Biochemist: The target is an XRE family transcriptional regulator from Lactobacillaceae, possibly a single domain of it: MPEQTIEDVALEIEIKYKTALSRHKISQKEMAEMLTTKSEKVTPSQVNHAIKGGNEPKSRRIRSQMAKILGIQ

The starting minibinder is: GMPVEIFVNMIIMQVKKLLGKMATDKVLEAYRDAGLEYFDSPEGKRRKQEIDALAERSGGESSEDLRRLAKELIKKYPHILKLAQ

Predicted structure:
Amino acid sequence: MPEQTIEDVALEIEIKYKTALSRHKISQKEMAEMLTTKSEKVTPSQVNHAIKGGNEPKSRRIRSQMAKILGIQ
Amino acid sequence: GMPVEIFVNMIIMQVKKLLGKMATDKVLEAYRDAGLEYFDSPEGKRRKQEIDALAERSGGESSEDLRRLAKELIKKYPHILKLAQ
């Protein structure tokens, strides 16, 4: 069974989310704008951090919301 | 389902694409306010619920549905475009 490192998982996340953004023609800046609500601002840097596999609650929330928008399973 | 603020923001991204140079910050904010008001209404809530259900079945929000809603907003509130001038 192939061994998966933290870096391998992070790379898979990055490829999946960047591919989905490209497929939908949505930039990370545009995604940050879509995710920003009255109660929580999301910056392009935070979107990038989440795409690169950030594990803090905000990054996980951003990825969850992006998955719903982009149809990522 | 999709949180309503994010859902409306997705529609406004389509408005921005449709309006090009006319999509100033003032215009987009006004359409966002109109969208939030509509989707807070009983009709808007029912319509969003249907769209959310379809998106869940198909694995994502339909670009066609969002673009159609954006066109409806522009058609319903054409006077907002005067804020670009």

Where do they meet?

Structural biologist: Mainly along binder helix 1. Its I6 and M10 cover the target's hydrophobic M34, L35 and I69, with charged target residues E30, E33 and K68 nearby. All structures and binding outcomes here are predictions, unsupported by experiment.

Biochemist: Does binding rise with E61→Y in the binder?

Structural biologist: Yes, predicted binding rises, making this mutant the current lead. The loop glutamate only grazes target K68 and I69, whereas tyrosine rests against K68. Its ring probably suits the lysine's hydrocarbon stem.

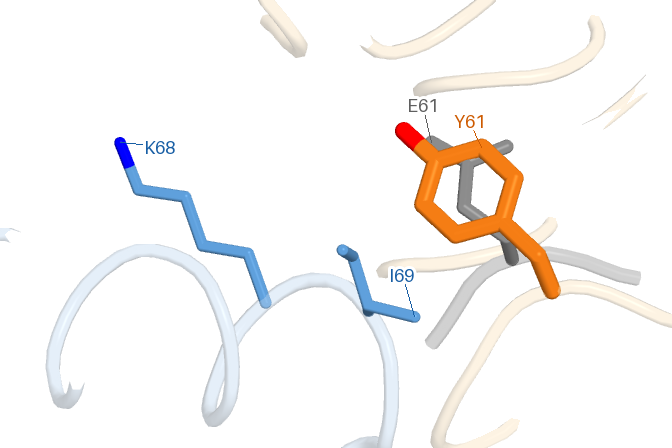
E61→Y, with the old side chain gray, the new one orange, and target K68 and I69 blue. Here and below, any dashes link polar atoms that lie close in one sampled model; some don't hold up in repeat predictions, and the text doesn't count them.

Biochemist: Would M2→Y outcompete the current lead?

Structural biologist: No, it is expected to lose badly. Tyrosine keeps this loop residue's contacts with target K68 and I69 and adds hydrogen bonds to the target backbone, but binder I6 loses target L35. The ring may unsettle neighboring packing.

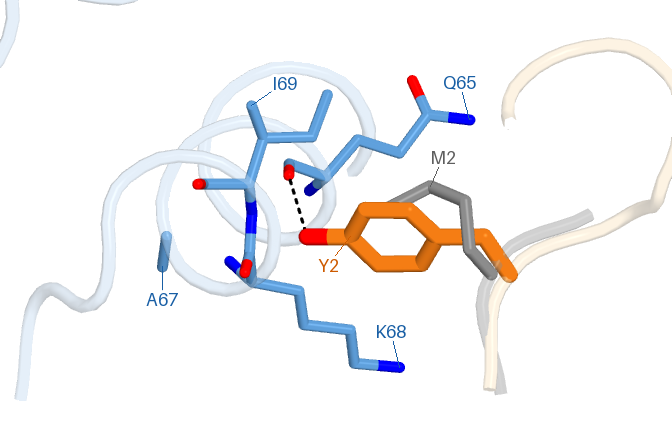
M2→Y beside target Q65, A67, K68 and I69.

Biochemist: Is S63→Q an improvement or a regression?

Structural biologist: A predicted improvement, and it is carried forward. In helix 4, serine brushes target H24, while the longer glutamine also reaches I26. Such faint contacts explain little.

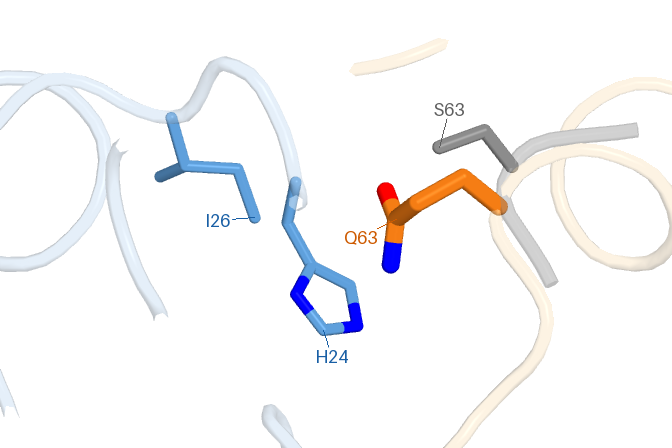
S63→Q beside target H24 and I26.

Biochemist: Does M2→W raise binding?

Structural biologist: No, predicted binding falls. Methionine now only skims target Q65, K68 and I69. Tryptophan presses against them, but binder I6 loses target L35 and Q65, and binder G59 loses its backbone hydrogen bond to target G71.

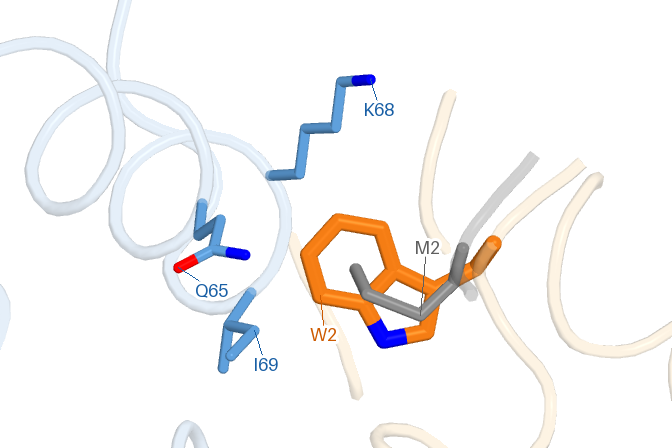
M2→W beside target Q65, K68 and I69.

Biochemist: Would N9→W beat the current lead?

Structural biologist: No, it is predicted to lose heavily. Asparagine in helix 1 hydrogen-bonds to the backbone of target M34 and T36. Tryptophan keeps the M34 bond and reaches target I69, but loses the T36 bond. The binder shifts, and its M10 and M13 lose contacts.

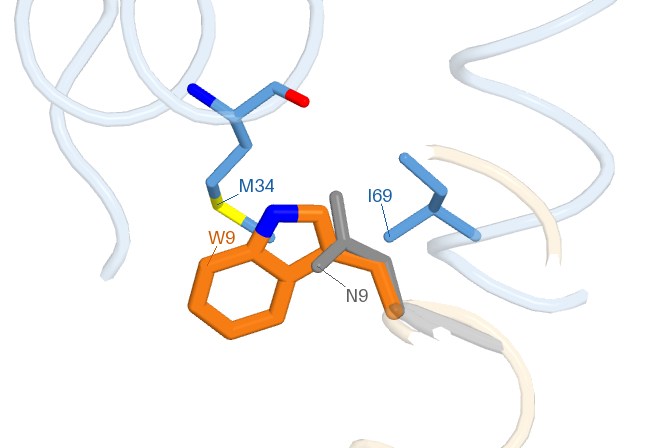
N9→W near target M34 and I69, with the old binder laid onto the new pose.

Biochemist: Is M13→K a step forward or back?

Structural biologist: A long step back in predicted binding. Methionine in helix 1 lies against target E30, E33 and M34. Lysine retains only M34, and binder K16 loses its salt bridge to E33. Nearby glutamates apparently don't guarantee a place for another positive charge.

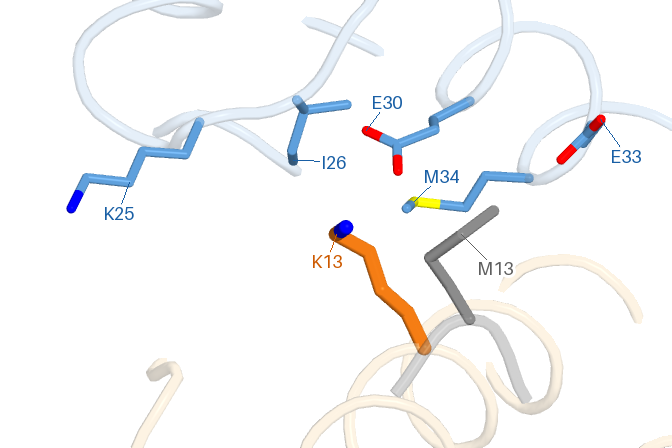
M13→K beside target K25, I26, E30, E33 and M34.

Biochemist: Does binding go up with I6→T?

Structural biologist: No, computed binding drops. Isoleucine nestles against target L35, T37 and Q65, which the smaller, polar threonine hardly reaches. New contacts from binder Y61 and Q63 don't seem to compensate.

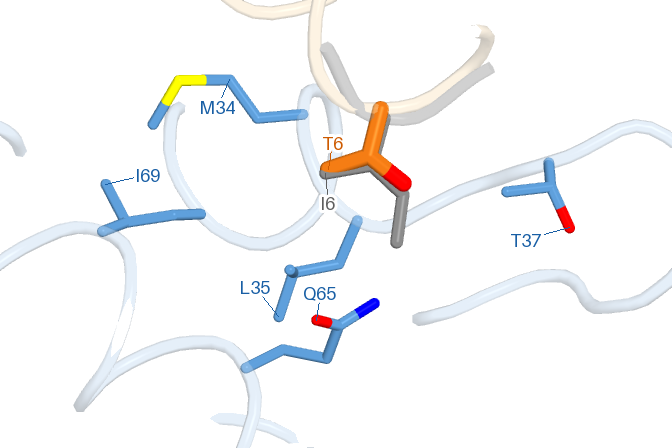
I6→T among target M34, L35, T37, Q65 and I69.

Biochemist: Would M10→R win against the current lead?

Structural biologist: No, it is predicted to fare far worse. Methionine covers target M34 and I69, and a charge probably suits that greasy patch poorly. The mutant cannot be placed reliably, so its contacts are unknown.

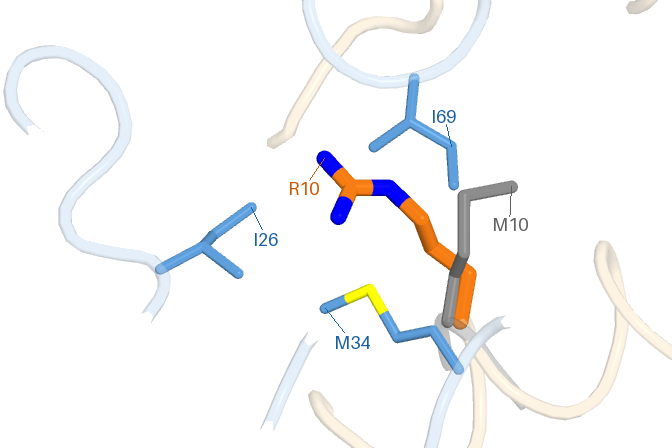
M10→R with target I26, M34 and I69.

Biochemist: Is N9→V a gain or a loss?

Structural biologist: A large predicted loss, with no dependable binding arrangement. Valine's side chain cannot replace asparagine's hydrogen bonds to target M34 and T36, which may be what positions the helix.

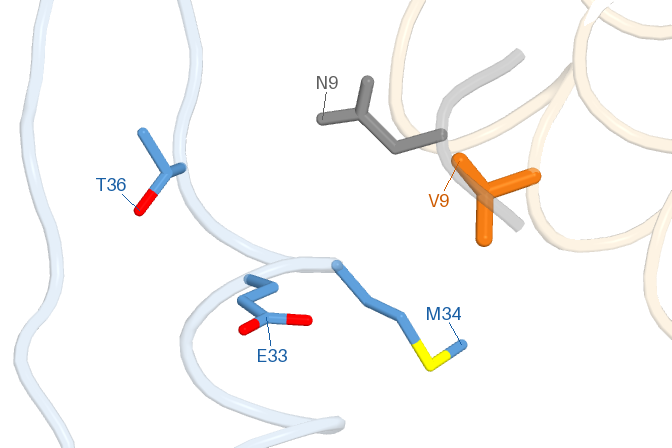
N9→V with target E33, M34 and T36.

Biochemist: Does binding increase after M2→V?

Structural biologist: Yes, modelled binding increases, and the edit joins the current lead. Valine settles against target K68 and I69, which methionine only skimmed. Binder Y61 gains target I69 and binder Q63 gains target I26, although binder I6 loses target T37 and the G59 bond to target G71 goes. A compact side chain may let both regions seat better.

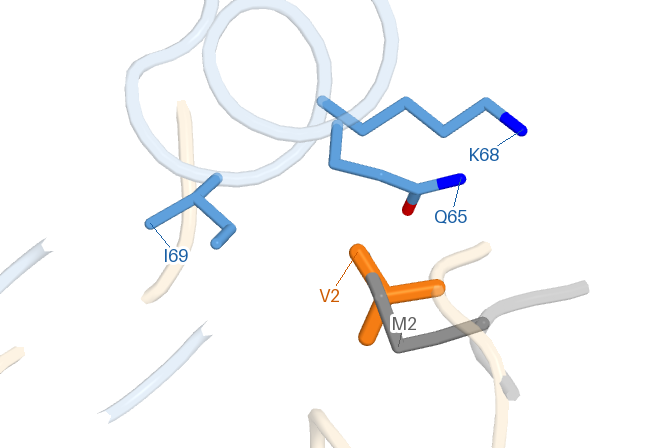
M2→V beside target Q65, K68 and I69.

Biochemist: Would G1→A outcompete the current lead?

Structural biologist: Plausibly not. They are predicted to be evenly matched, so glycine stays. Either residue, at the binder's tip, merely grazes target K68.

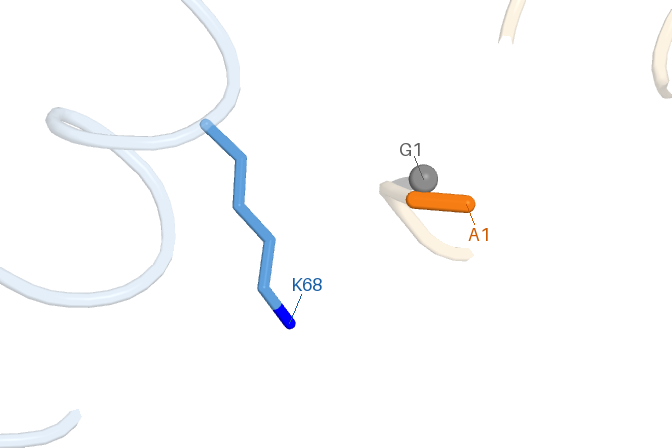
G1→A beside target K68.

Biochemist: Is M10→K an improvement or a regression?

Structural biologist: A severe predicted regression. Lysine still contacts target M34 and I69, but presumably pays for bringing charge there. Binder M13 also loses target E33, and binder K16 and K17 lose their salt bridges to target E33 and E30.

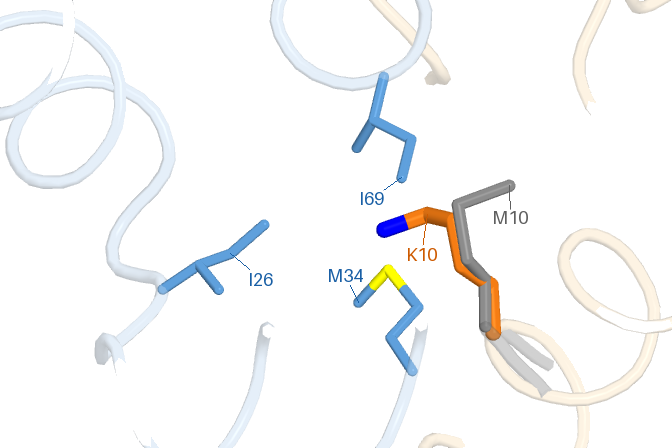
M10→K beside target I26, M34 and I69.

Biochemist: Does G1→Y strengthen binding?

Structural biologist: No, predicted binding weakens. Like glycine, tyrosine scarcely meets target K68. Binder V2 loses its own contact with K68, which may outweigh binder I6 regaining target T37.

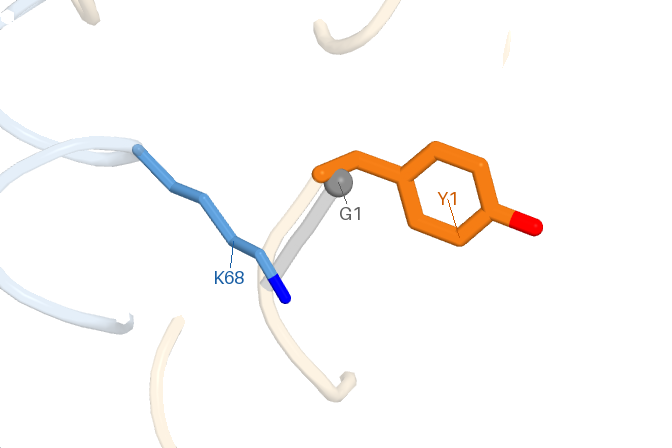
G1→Y beside target K68.

Biochemist: Would I6→W beat the current lead?

Structural biologist: No, it is expected to trail far behind. Tryptophan keeps isoleucine's contacts with target L35 and Q65, but binder V2 and Y61 both lose target K68. Its bulk probably alters how the binder sits.

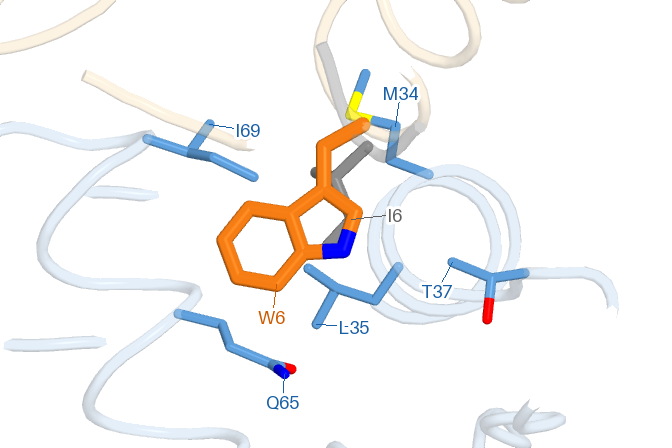
I6→W among target M34, L35, T37, Q65 and I69.

Biochemist: With binder V2 now in place, is M13→K a gain or a loss?

Structural biologist: A predicted loss again. Lysine holds target E30 and M34 but gives up methionine's E33 contact. The salt bridges from binder K16 and K17 disappear, perhaps because the added charge disturbs their pairing.

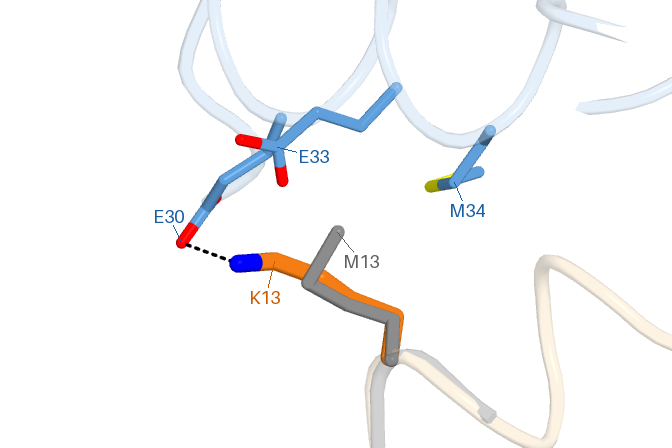
M13→K beside target E30, E33 and M34.

Biochemist: Does binding rise with M13→N?

Structural biologist: No, predicted binding stays flat, and methionine is retained. Asparagine also keeps target E30 and M34 and drops E33, yet the salt bridges survive. That suggests lysine's trouble is its charge rather than the missing contact.

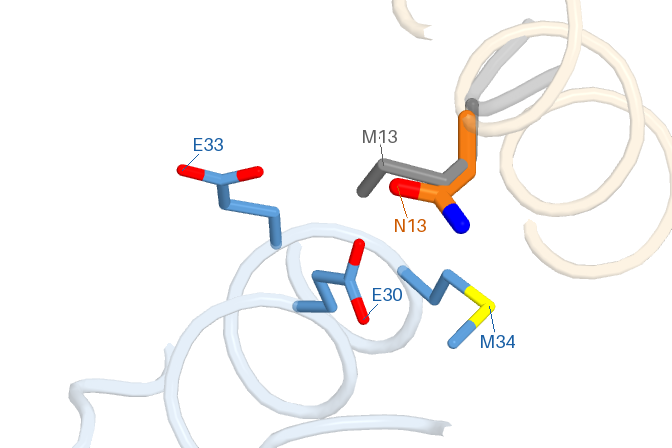
M13→N beside target E30, E33 and M34.

Biochemist: Would I6→F outcompete the current lead?

Structural biologist: No, it is predicted to lose by a wide margin. Phenylalanine adds target T37 to isoleucine's L35 and Q65 contacts, while binder E5 loses T37 and its hydrogen bond to target K38. The ring seems to crowd the site.

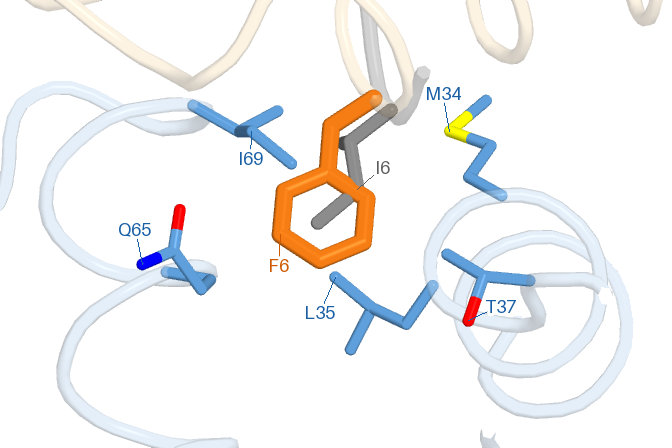
I6→F among target M34, L35, T37, Q65 and I69.

Biochemist: Is E5→Y an improvement or a regression?

Structural biologist: Neither. Predicted binding is on par, so glutamate stays. From helix 1, it leans on target T37 and hydrogen-bonds to the backbone of target K38. Tyrosine lies against both, apparently trading the bond for comparable packing.

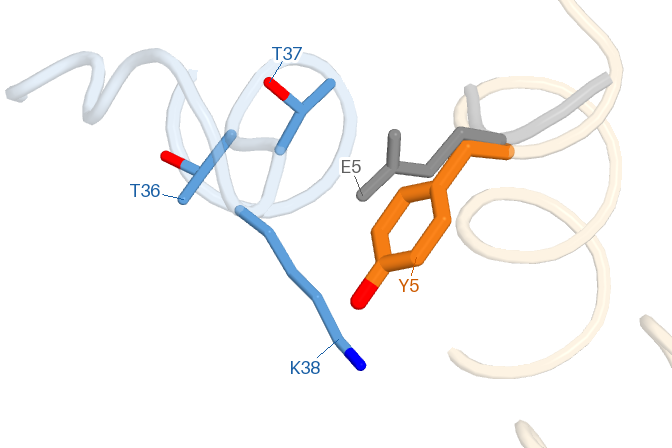
E5→Y beside target T36, T37 and K38.

Biochemist: Which design comes out best overall?

Structural biologist: The M2→V/E61→Y/S63→Q mutant, which has a confidently modelled interface and is predicted to bind far better than the start: GVPVEIFVNMIIMQVKKLLGKMATDKVLEAYRDAGLEYFDSPEGKRRKQEIDALAERSGGYSQEDLRRLAKELIKKYPHILKLAQ

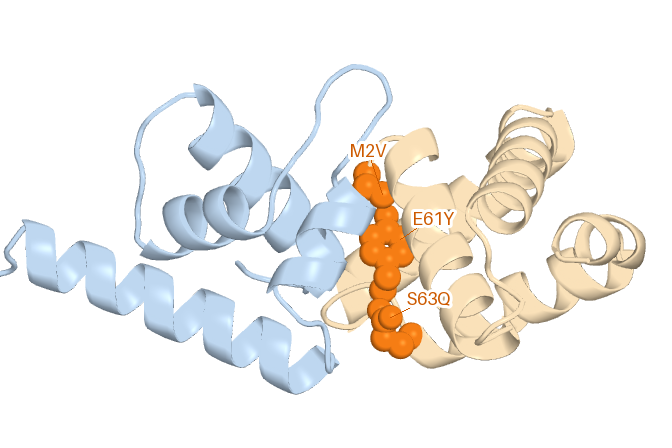
The final complex, with the target pale blue, the binder pale orange, and the side chains of M2→V/E61→Y/S63→Q as orange spheres.

Biochemist: So what does this target want from a binder?

Structural biologist: The predictions favor a helix with medium-sized hydrophobic side chains, I6 against target L35 and Q65 and M10 against target M34 and I69. Between them, binder N9 supplies a small amide that bonds to the target backbone. Further along, binder K16 and K17 pair with target E33 and E30, beside an uncharged residue at binder position 13. Around that core, they favor a compact V2 and an aromatic Y61 against target K68 and I69, and Q63 reaching target I26. Binder position 5 accepts glutamate or tyrosine.

They disfavor aromatic rings at binder positions 1, 2 and 6, a small polar residue at 6, hydrophobic replacements for N9, and positive charge at 10 or 13. Extra contact at one position seems of little use when it unseats the neighbors.